# Fitting a nanobody to the strands and loops of an Smr domain

How do you grip a surface where greasy side chains, charges and exposed backbone lie side by side? Covering a hydrophobic patch releases water, which is favorable, but any polar group buried along with it needs a new partner. That was the problem posed by a site made of strands and loops on an Smr domain-containing protein from a Chloroflexota bacterium.

The target sequence was: MADLGTPGEPVLDLHGLRVAEAVRRTNGFLFGEQARGTISVRIVTGHGTGAVKEAIRELLRGHPAVASARPALRTDAAMLVLLKPPRAGRRP

The starting binder, a nanobody of 113 residues, was: QVQLQESGGGLVQAGGSLRLSCAASGNISSDYPMGWYRQAPGKEREFVAAIYGSDMTYYADSVKGRFTISRDNAKNTVYLQMNSLKPEDTAVYYCASGNVEYWGQGTQVTVSS

Backbone model:
Amino acid sequence: MADLGTPGEPVLDLHGLRVAEAVRRTNGFLFGEQARGTISVRIVTGHGTGAVKEAIRELLRGHPAVASARPALRTDAAMLVLLKPPRAGRRP
Amino acid sequence: QVQLQESGGGLVQAGGSLRLSCAASGNISSDYPMGWYRQAPGKEREFVAAIYGSDMTYYADSVKGRFTISRDNAKNTVYLQMNSLKPEDTAVYYCASGNVEYWGQGTQVTVSS
């Protein structure tokens, strides 16, 4: 029941990436989706890779765009992420 | 396609409480992410609260501690419990999901002093 997602939920797939590249892509993805007003995203870290999973978990814990994050209950290869809204009233 | 329907708005005195509901129908899971937004006359729509799954929540500073978002998975419905209401909470309240592409029609909340 939990972790099924919704239609149109953005997914970032980090399978096969090294930690540095995974972190860079995740950072860009989080800020980009926050700016679009996206409520939630899903990040797939892949099976059996502890280094990428741990790095992404740490990035999400302190990330300014992230309100909350946790591992998906049905697969430990994905993170569910609730995003903070974009800051209101600020435009470039 | 997803349909969202808000309900539970009304007129209430300051200090009072209301419970808003957002019922989802269509091809959507029972733990869908949902956000509550509100728009007062002459103002831009603003974020109020969001929920993802059963336990991931976030609140705007202006409502934190007074409003609680929750869900009932069996009913495919998300709630906003609004306590200690103030006149500045007066607005049309909307629920939204997805990339904020699915919106309800809104429910009016009016808080009198």
């Amino acid at each position: 029941m939990a972790d099924l997602g919704t239609p149109g939920e953005p997914v970032l797939d980090l399978h096969g990436l090294r930690v540095a590249e995974a972190v860079r892509r995740t950072n860009g993805f989080l800020f980009g989706e926050q700016a679009r007003g996206t409520i939630s995203v899903r990040i797939v870290t892949g099976h059996g890779t502890g280094a990428v999973k741990e790095a992404i978990r740490e990035l999400l814990r302190g990330h300014p765009a992230v309100a909350s994050a946790r591992p998906a209950l049905r697969t430990d290869a994905a993170m569910l992420v609730l995003l903070k809204p974009p800051r209101a009233g600020r435009r470039p | 396609q997803v349909q969202l329907q808000e309900s539970g708005g009304g007129l209430v005195q300051a200090g009072g409480s209301l419970r808003l509901s957002c019922a989802a129908s269509g091809n959507i899971s029972s733990d869908y992410p949902m956000g509550w937004y509100r728009q007062a006359p002459g103002k831009e729509r603003e974020f109020v609260a969001a929920i993802y799954g059963s336990d991931m929540t976030y609140y705007a500073d202006s409502v934190k501690g007074r409003f609680t978002i929750s869900r009932d998975n069996a009913k495919n419905t998300v709630y906003l419990q609004m306590n200690s209401l103030k006149p500045e909470d007066t607005a049309v309240y909307y629920c939204a999901s997805g990339n904020v592409e699915y919106w309800g029609q809104g429910t009016q909340v009016t808080v009198s002093s």

All structures and outcomes here were predicted rather than measured, and real binding may differ. Residues are numbered sequentially along each chain, not by an antibody scheme.

At the start, the binder's CDR2 loop lay across the target strands carrying A67 to R70 and L80 to L82. CDR1 and CDR3 met the target's N-terminal loop and its T38 to S40 stretch. Each mutant was made from the best design so far and compared with it, and every swap was in the binder.

## 1. Y58->L

When Y58->L was introduced, the predicted complex was far weaker. In CDR2, the tyrosine had rested against target A67, K84 and P85, whereas the leucine mutant had no reliable placement on the target. A flat ring can cover a proline and the carbon stem of a lysine, which a shorter, branched side chain probably could not match. Y58 stayed.

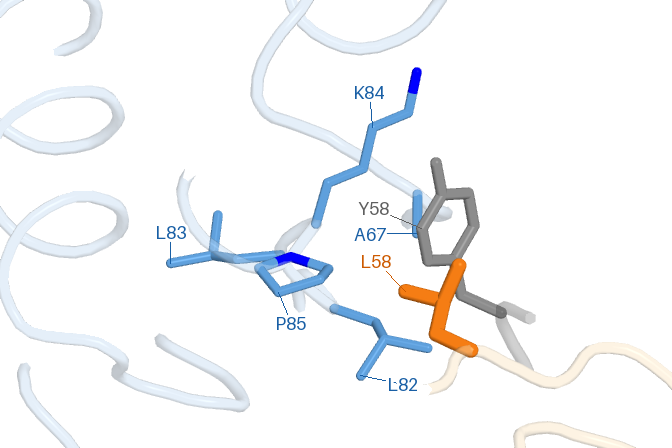
Y58->L beside target A67, K84 and P85, with the old side chain in gray, the new one in orange and target residues in blue. Throughout, dashed lines are the polar contacts of just the one model drawn; the text follows the consensus of the predictions, so the two can differ.

## 2. Y52->L

The Y52->L mutant was predicted to enhance affinity. This CDR2 tyrosine had hydrogen-bonded to target E9 and lain against S40, L80, V81 and L82. Leucine kept only target S40 and L82, so the gain did not come from added contacts. Perhaps a compact hydrophobic side chain sat more comfortably on these strands, and the hydrogen bond was worth little in competition with water. This became the best design so far.

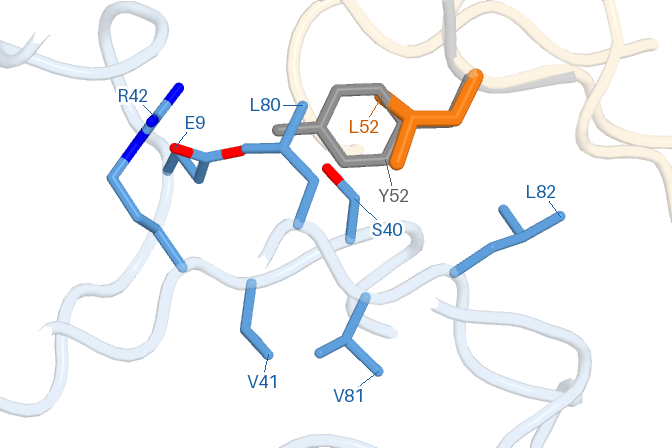
Y52->L among target E9, S40, L80, V81 and L82.

## 3. Y32->N, T57->M and E101->Y

Carrying Y32->N, T57->M and E101->Y, the binder was expected to attach more firmly. In CDR1, asparagine only grazed target T6 and P7, where tyrosine had packed. Binder position 57 in CDR2 remained at the fringe of target L82. In CDR3, E101 had brushed target P7 and G8, and its replacement found no lasting partner, although neighboring binder Y102 now leaned on target P7.

These contacts offered no clear explanation, and no single swap could take the credit. All three were carried forward.

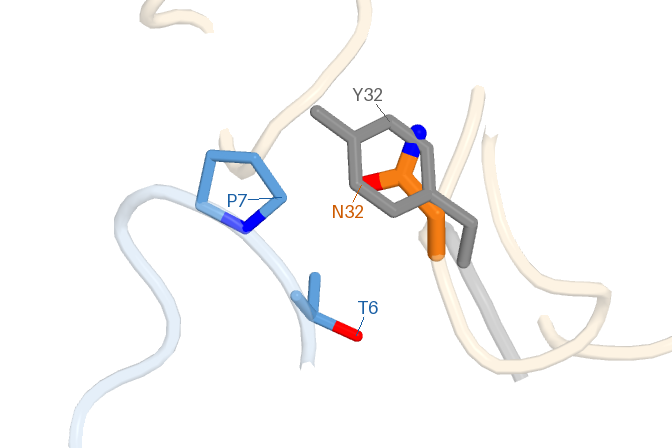
Y32->N next to target T6 and P7.

## 4. D55->N

With D55->N in place, the modelled complex was weaker. The CDR2 aspartate had formed a salt bridge with target R70. Asparagine, similar in shape but neutral, held no steady contact, which suggests that the charge mattered. Binder D31 picked up a salt bridge to target R70, apparently without making up the loss, and the swap was dropped.

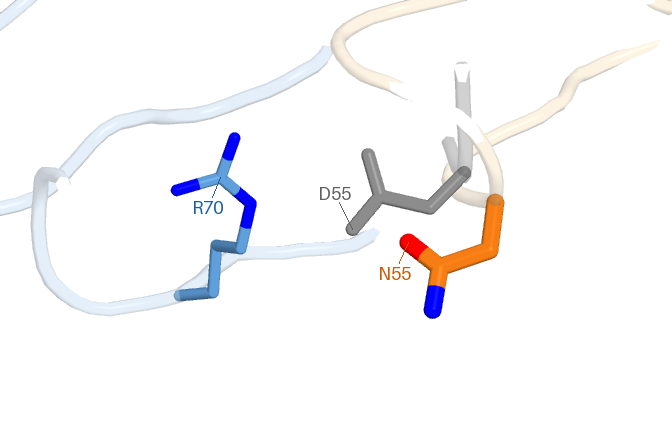
D55->N beside target R70.

## 5. D55->N and Y58->F

The pair D55->N and Y58->F was computed to lower affinity sharply. The salt bridge to target R70 disappeared again, and the binder shifted. Phenylalanine lay on target S68, R70, L80 and L82, away from the tyrosine's patch of A67, K84 and P85. Binder Y37, F47 and A50 gained contacts, while P33, L52 and M56 lost some.

Because the setback exceeded that of D55->N alone, the tyrosine hydroxyl may have helped hold the ring in its original place. Neither swap was kept.

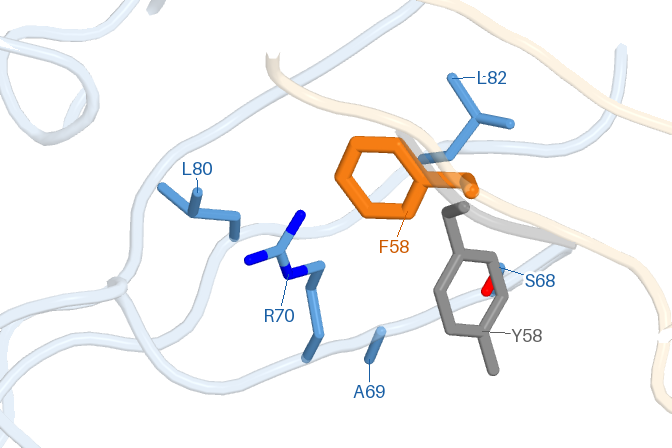
Y58->F near target S68, R70, L80 and L82, with the old binder laid onto the new pose.

## 6. A50->I and G98->R

Bearing A50->I and G98->R, the binder was predicted to hold on far less firmly. In CDR2, isoleucine pressed against target I39 and L82, which alanine had scarcely reached. In CDR3, G98 had skimmed target P7 and G8, but arginine found no stable partner, and binder Y102 lost target P7. Either larger side chain might have crowded the interface. Both were discarded.

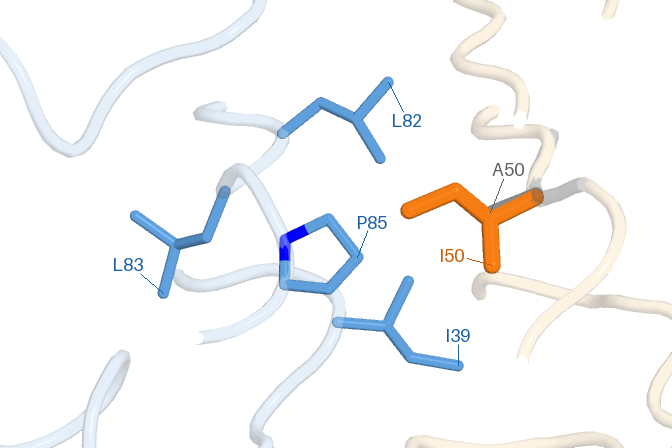
A50->I with target I39, L82, L83 and P85.

## 7. A50->Q and N99->R

When A50->Q and N99->R were introduced, the predicted complex was much weaker. Binder N99 in CDR3 had hydrogen-bonded to the backbone of target G8, I39 and S40, a job that suits a short amide. Arginine instead lay against target P10, near the like charge of target R36.

Glutamine reached target I39 and L82 and bonded to the L83 backbone, but the pose moved and binder V100 lost target I39. Losing the asparagine's bonds plausibly hurt, though its share could not be separated. The mutant was set aside.

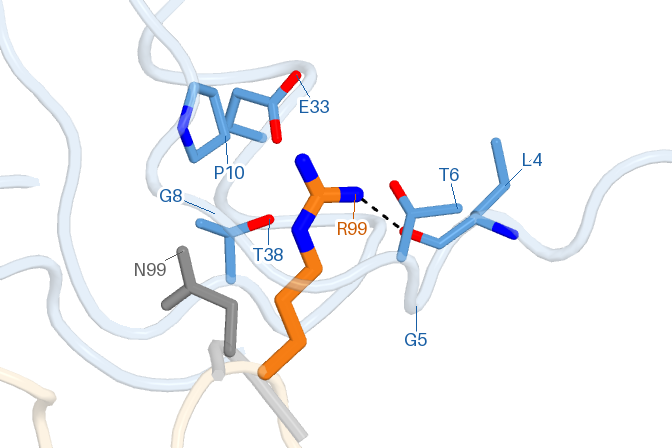
N99->R near target G8, P10, E33 and T38.

## 8. L52->Y, M57->T and V100->N

The mutant combining L52->Y, M57->T and V100->N was predicted to lower affinity. The first two swaps restored starting residues. Tyrosine regained its hydrogen bond to target E9 and its wider footprint, while threonine, like methionine, hardly met target L82. In CDR3, asparagine kept valine's contact with target I39 and added a bond to the G37 backbone.

The richer contacts did not make a better design. That echoed mutant 2, although position 52 was not isolated here. None of these swaps was retained.

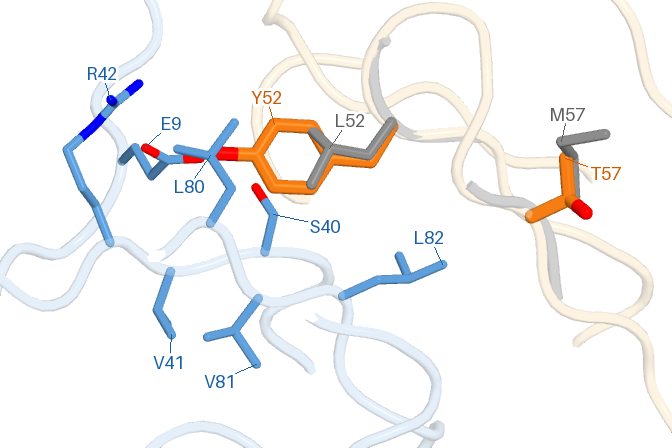
L52->Y and M57->T with target E9, S40, L80, V81 and L82.

## 9. D31->L and G98->M

Carrying D31->L and G98->M, the binder was expected to attach much less firmly. In the best design so far, D31 in CDR1 formed a salt bridge with target R42 and a backbone hydrogen bond to target T6. Leucine removed that charge, while methionine added bulk near target P7 and G8. No convincing pose emerged, and either change could have been responsible. Both were dropped.

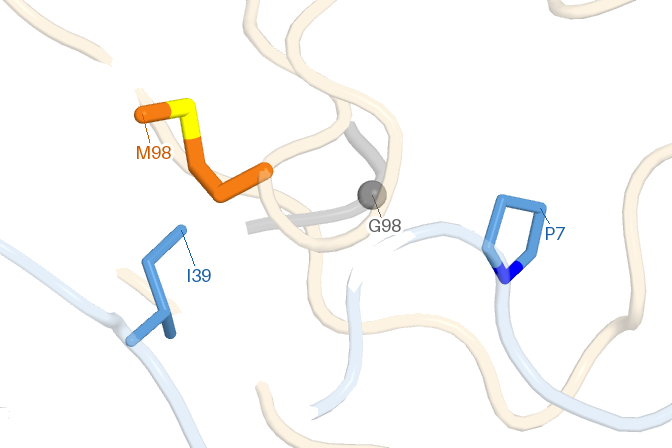
G98->M near target P7 and I39, with the mutant laid onto the earlier design's pose.

## 10. P33->G, G98->K and N99->F

Once P33->G, G98->K and N99->F were introduced, the modelled complex was far weaker, and its arrangement was uncertain. Binder P33 in CDR1 had sat on target I39 and S40, the same residues whose backbone binder N99 engaged. Glycine offers no ring to pack, phenylalanine's side chain cannot replace an amide's hydrogen bonds, and lysine needs far more room than glycine. Together they probably undid this part of the interface, and none was kept.

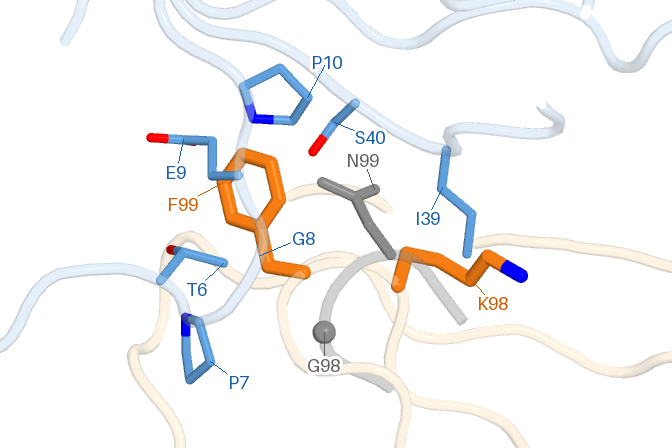
N99->F and G98->K near target P7, G8, I39 and S40, with the mutant laid onto the earlier design's pose.

## 11. A50->Q

A50->Q on its own was computed to reduce affinity greatly. As in mutant 7, glutamine turned alanine's light touch on target I39 and L82 into close packing and bonded to the target L83 backbone. Again the binder shifted, so this swap was enough to disturb the pose with binder N99 intact. The space probably suited only a small side chain, and alanine stayed.

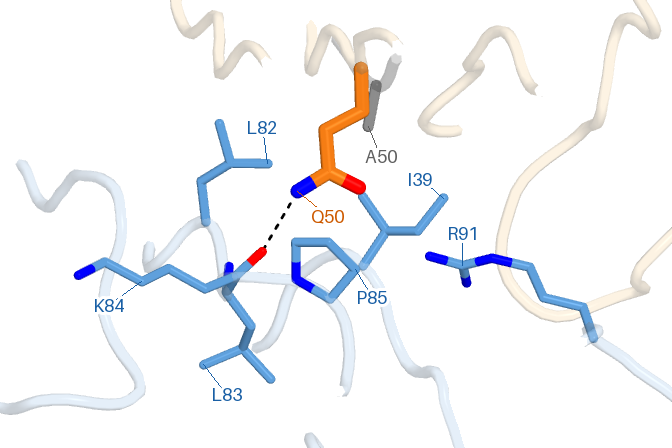
A50->Q beside target I39, L82 and L83.

## 12. M56->I, Y58->H and G98->H

With M56->I, Y58->H and G98->H, the binder was predicted to grip far less firmly. M56 in CDR2 had stretched over target S68, A69, R70 and L82, next to the patch covered by binder Y58. The mutant could not be placed with confidence. Branching at binder position 56, a smaller and more polar ring at 58, or new bulk at 98 could each have contributed. All three were discarded.

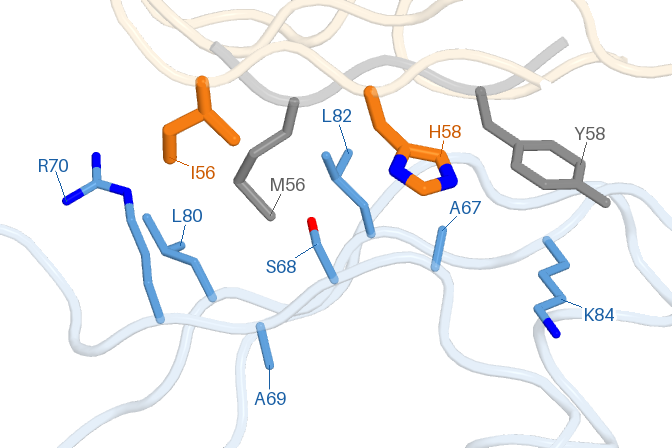
M56->I and Y58->H with target A67, S68, A69, R70, L82 and K84.

## 13. M56->Y

When M56->Y was introduced, the predicted complex was much weaker. Methionine's fit along target S68 to R70 and L82 gave way to a model with no dependable pose. A flexible, unbranched side chain can follow the contours of a sheet, which a broad, rigid ring apparently could not do here. M56 was retained.

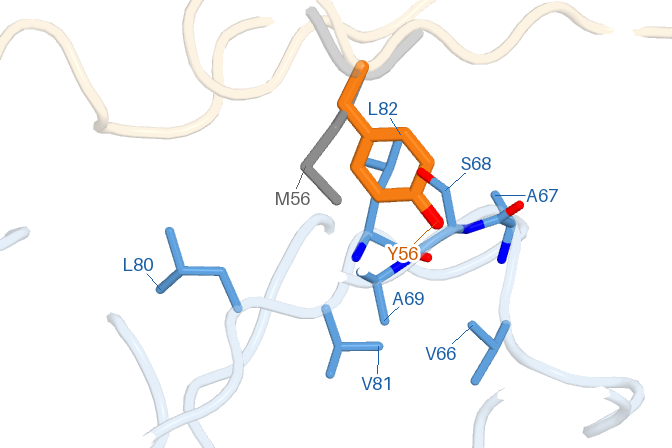
M56->Y near target S68, A69, L80 and L82, with the mutant laid onto the earlier design's pose.

## 14. M34->F and G98->S

The mutant with M34->F and G98->S was predicted to raise affinity. Position 34 in CDR1 only grazed target I39 before and after, and serine in CDR3 just brushed target P7. Elsewhere, binder L52 gained target L80, while binder Y102 lost target P7.

Direct contacts explained little. Phenylalanine may have altered the nanobody's internal packing, or serine may have steadied its loop, but neither was tested alone. Both entered the best design so far.

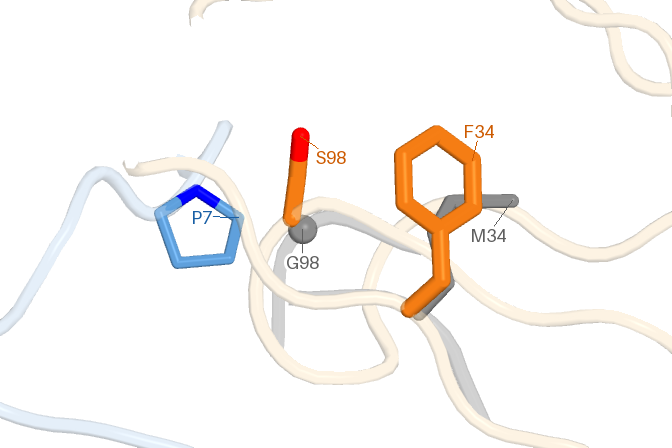
G98->S and M34->F with target P7.

## 15. V100->N

Carrying V100->N, the binder was expected to attach about as firmly as before. Asparagine preserved valine's packing against target I39 and added a hydrogen bond to the target G37 backbone. That bond may only have repaid the cost of taking an amide out of water. The result also hinted that the two reversions lay behind mutant 8's decline. Valine stayed.

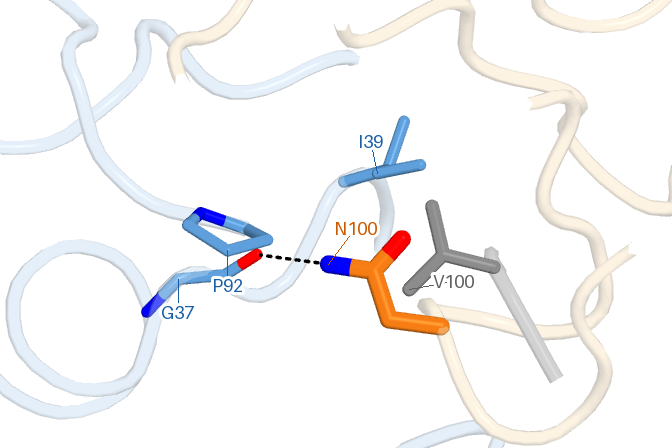
V100->N beside target G37, I39 and P92.

## 16. D31->K and Y58->K

With D31->K and Y58->K introduced, the computed complex was far weaker and had no well-defined pose. Binder D31 had paired with target R42 and touched L80, while binder Y58 had covered target A67, K84 and P85. Each lysine would have brought positive charge toward a positive target residue, so repulsion and lost packing were both plausible causes. Neither swap was kept.

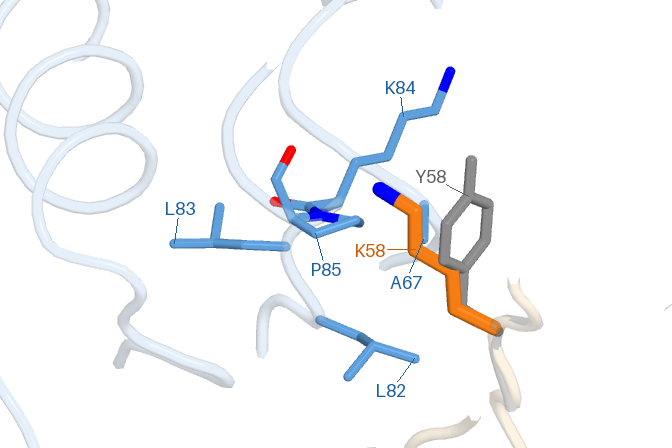
Y58->K near target A67, K84 and P85, with the mutant laid onto the earlier design's pose.

## 17. G35->S

G35->S was predicted to leave affinity roughly unchanged. At the end of CDR1, serine settled against target I39, which glycine had hardly reached. Binder F47 and A50 also gained target I39, and binder N99 packed against target S40. However, binder L52 lost target L80 and binder V100 lost target I39. The changes seemed to cancel, and the swap was not adopted.

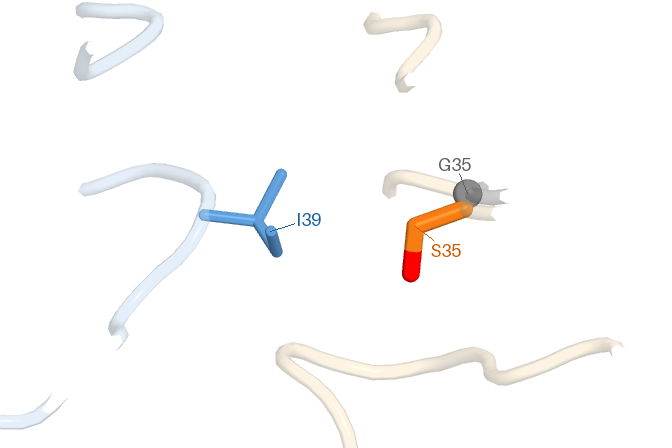
G35->S next to target I39.

## What this target wants from a binder

The best design overall was mutant 14, which carried Y32->N, M34->F, Y52->L, T57->M, G98->S and E101->Y. It was predicted to bind far better than the starting nanobody, with a confidently modelled interface.

Its sequence was: QVQLQESGGGLVQAGGSLRLSCAASGNISSDNPFGWYRQAPGKEREFVAAILGSDMMYYADSVKGRFTISRDNAKNTVYLQMNSLKPEDTAVYYCASSNVYYWGQGTQVTVSS

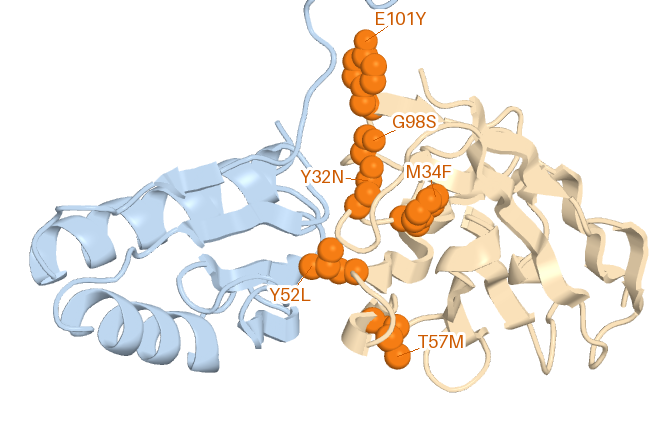
The final complex, with the target in pale blue, the binder in pale orange and side chains that differ from the start as orange spheres.

Across the target's strands and the adjoining loop, the predictions favored a closely shaped CDR2: compact leucine at binder position 52, flexible methionine at 56 and tyrosine at 58. They also favored acids facing the target's arginines. Binder D55 with target R70 had the most direct support, while binder D31 and E44 paired with target R42 and R91, respectively, in the final model.

Around target I39 and S40, the favored design used binder P33 for packing and the N99 amide for backbone hydrogen bonds, though neither was changed alone. Binder position 100 accepted valine or asparagine. In the final model, binder F47 also covered target P85, and binder Y101 rested on target G5 and P7.

The predictions argued against enlarging binder A50, putting tyrosine at 56, replacing Y58 or neutralizing D55. Bulky residues at binder position 98 and loss of the acid at 31 also fared badly, but always alongside other swaps. Overall, the predictions favored side chains that fitted the existing pose over those that merely added contacts or hydrogen bonds.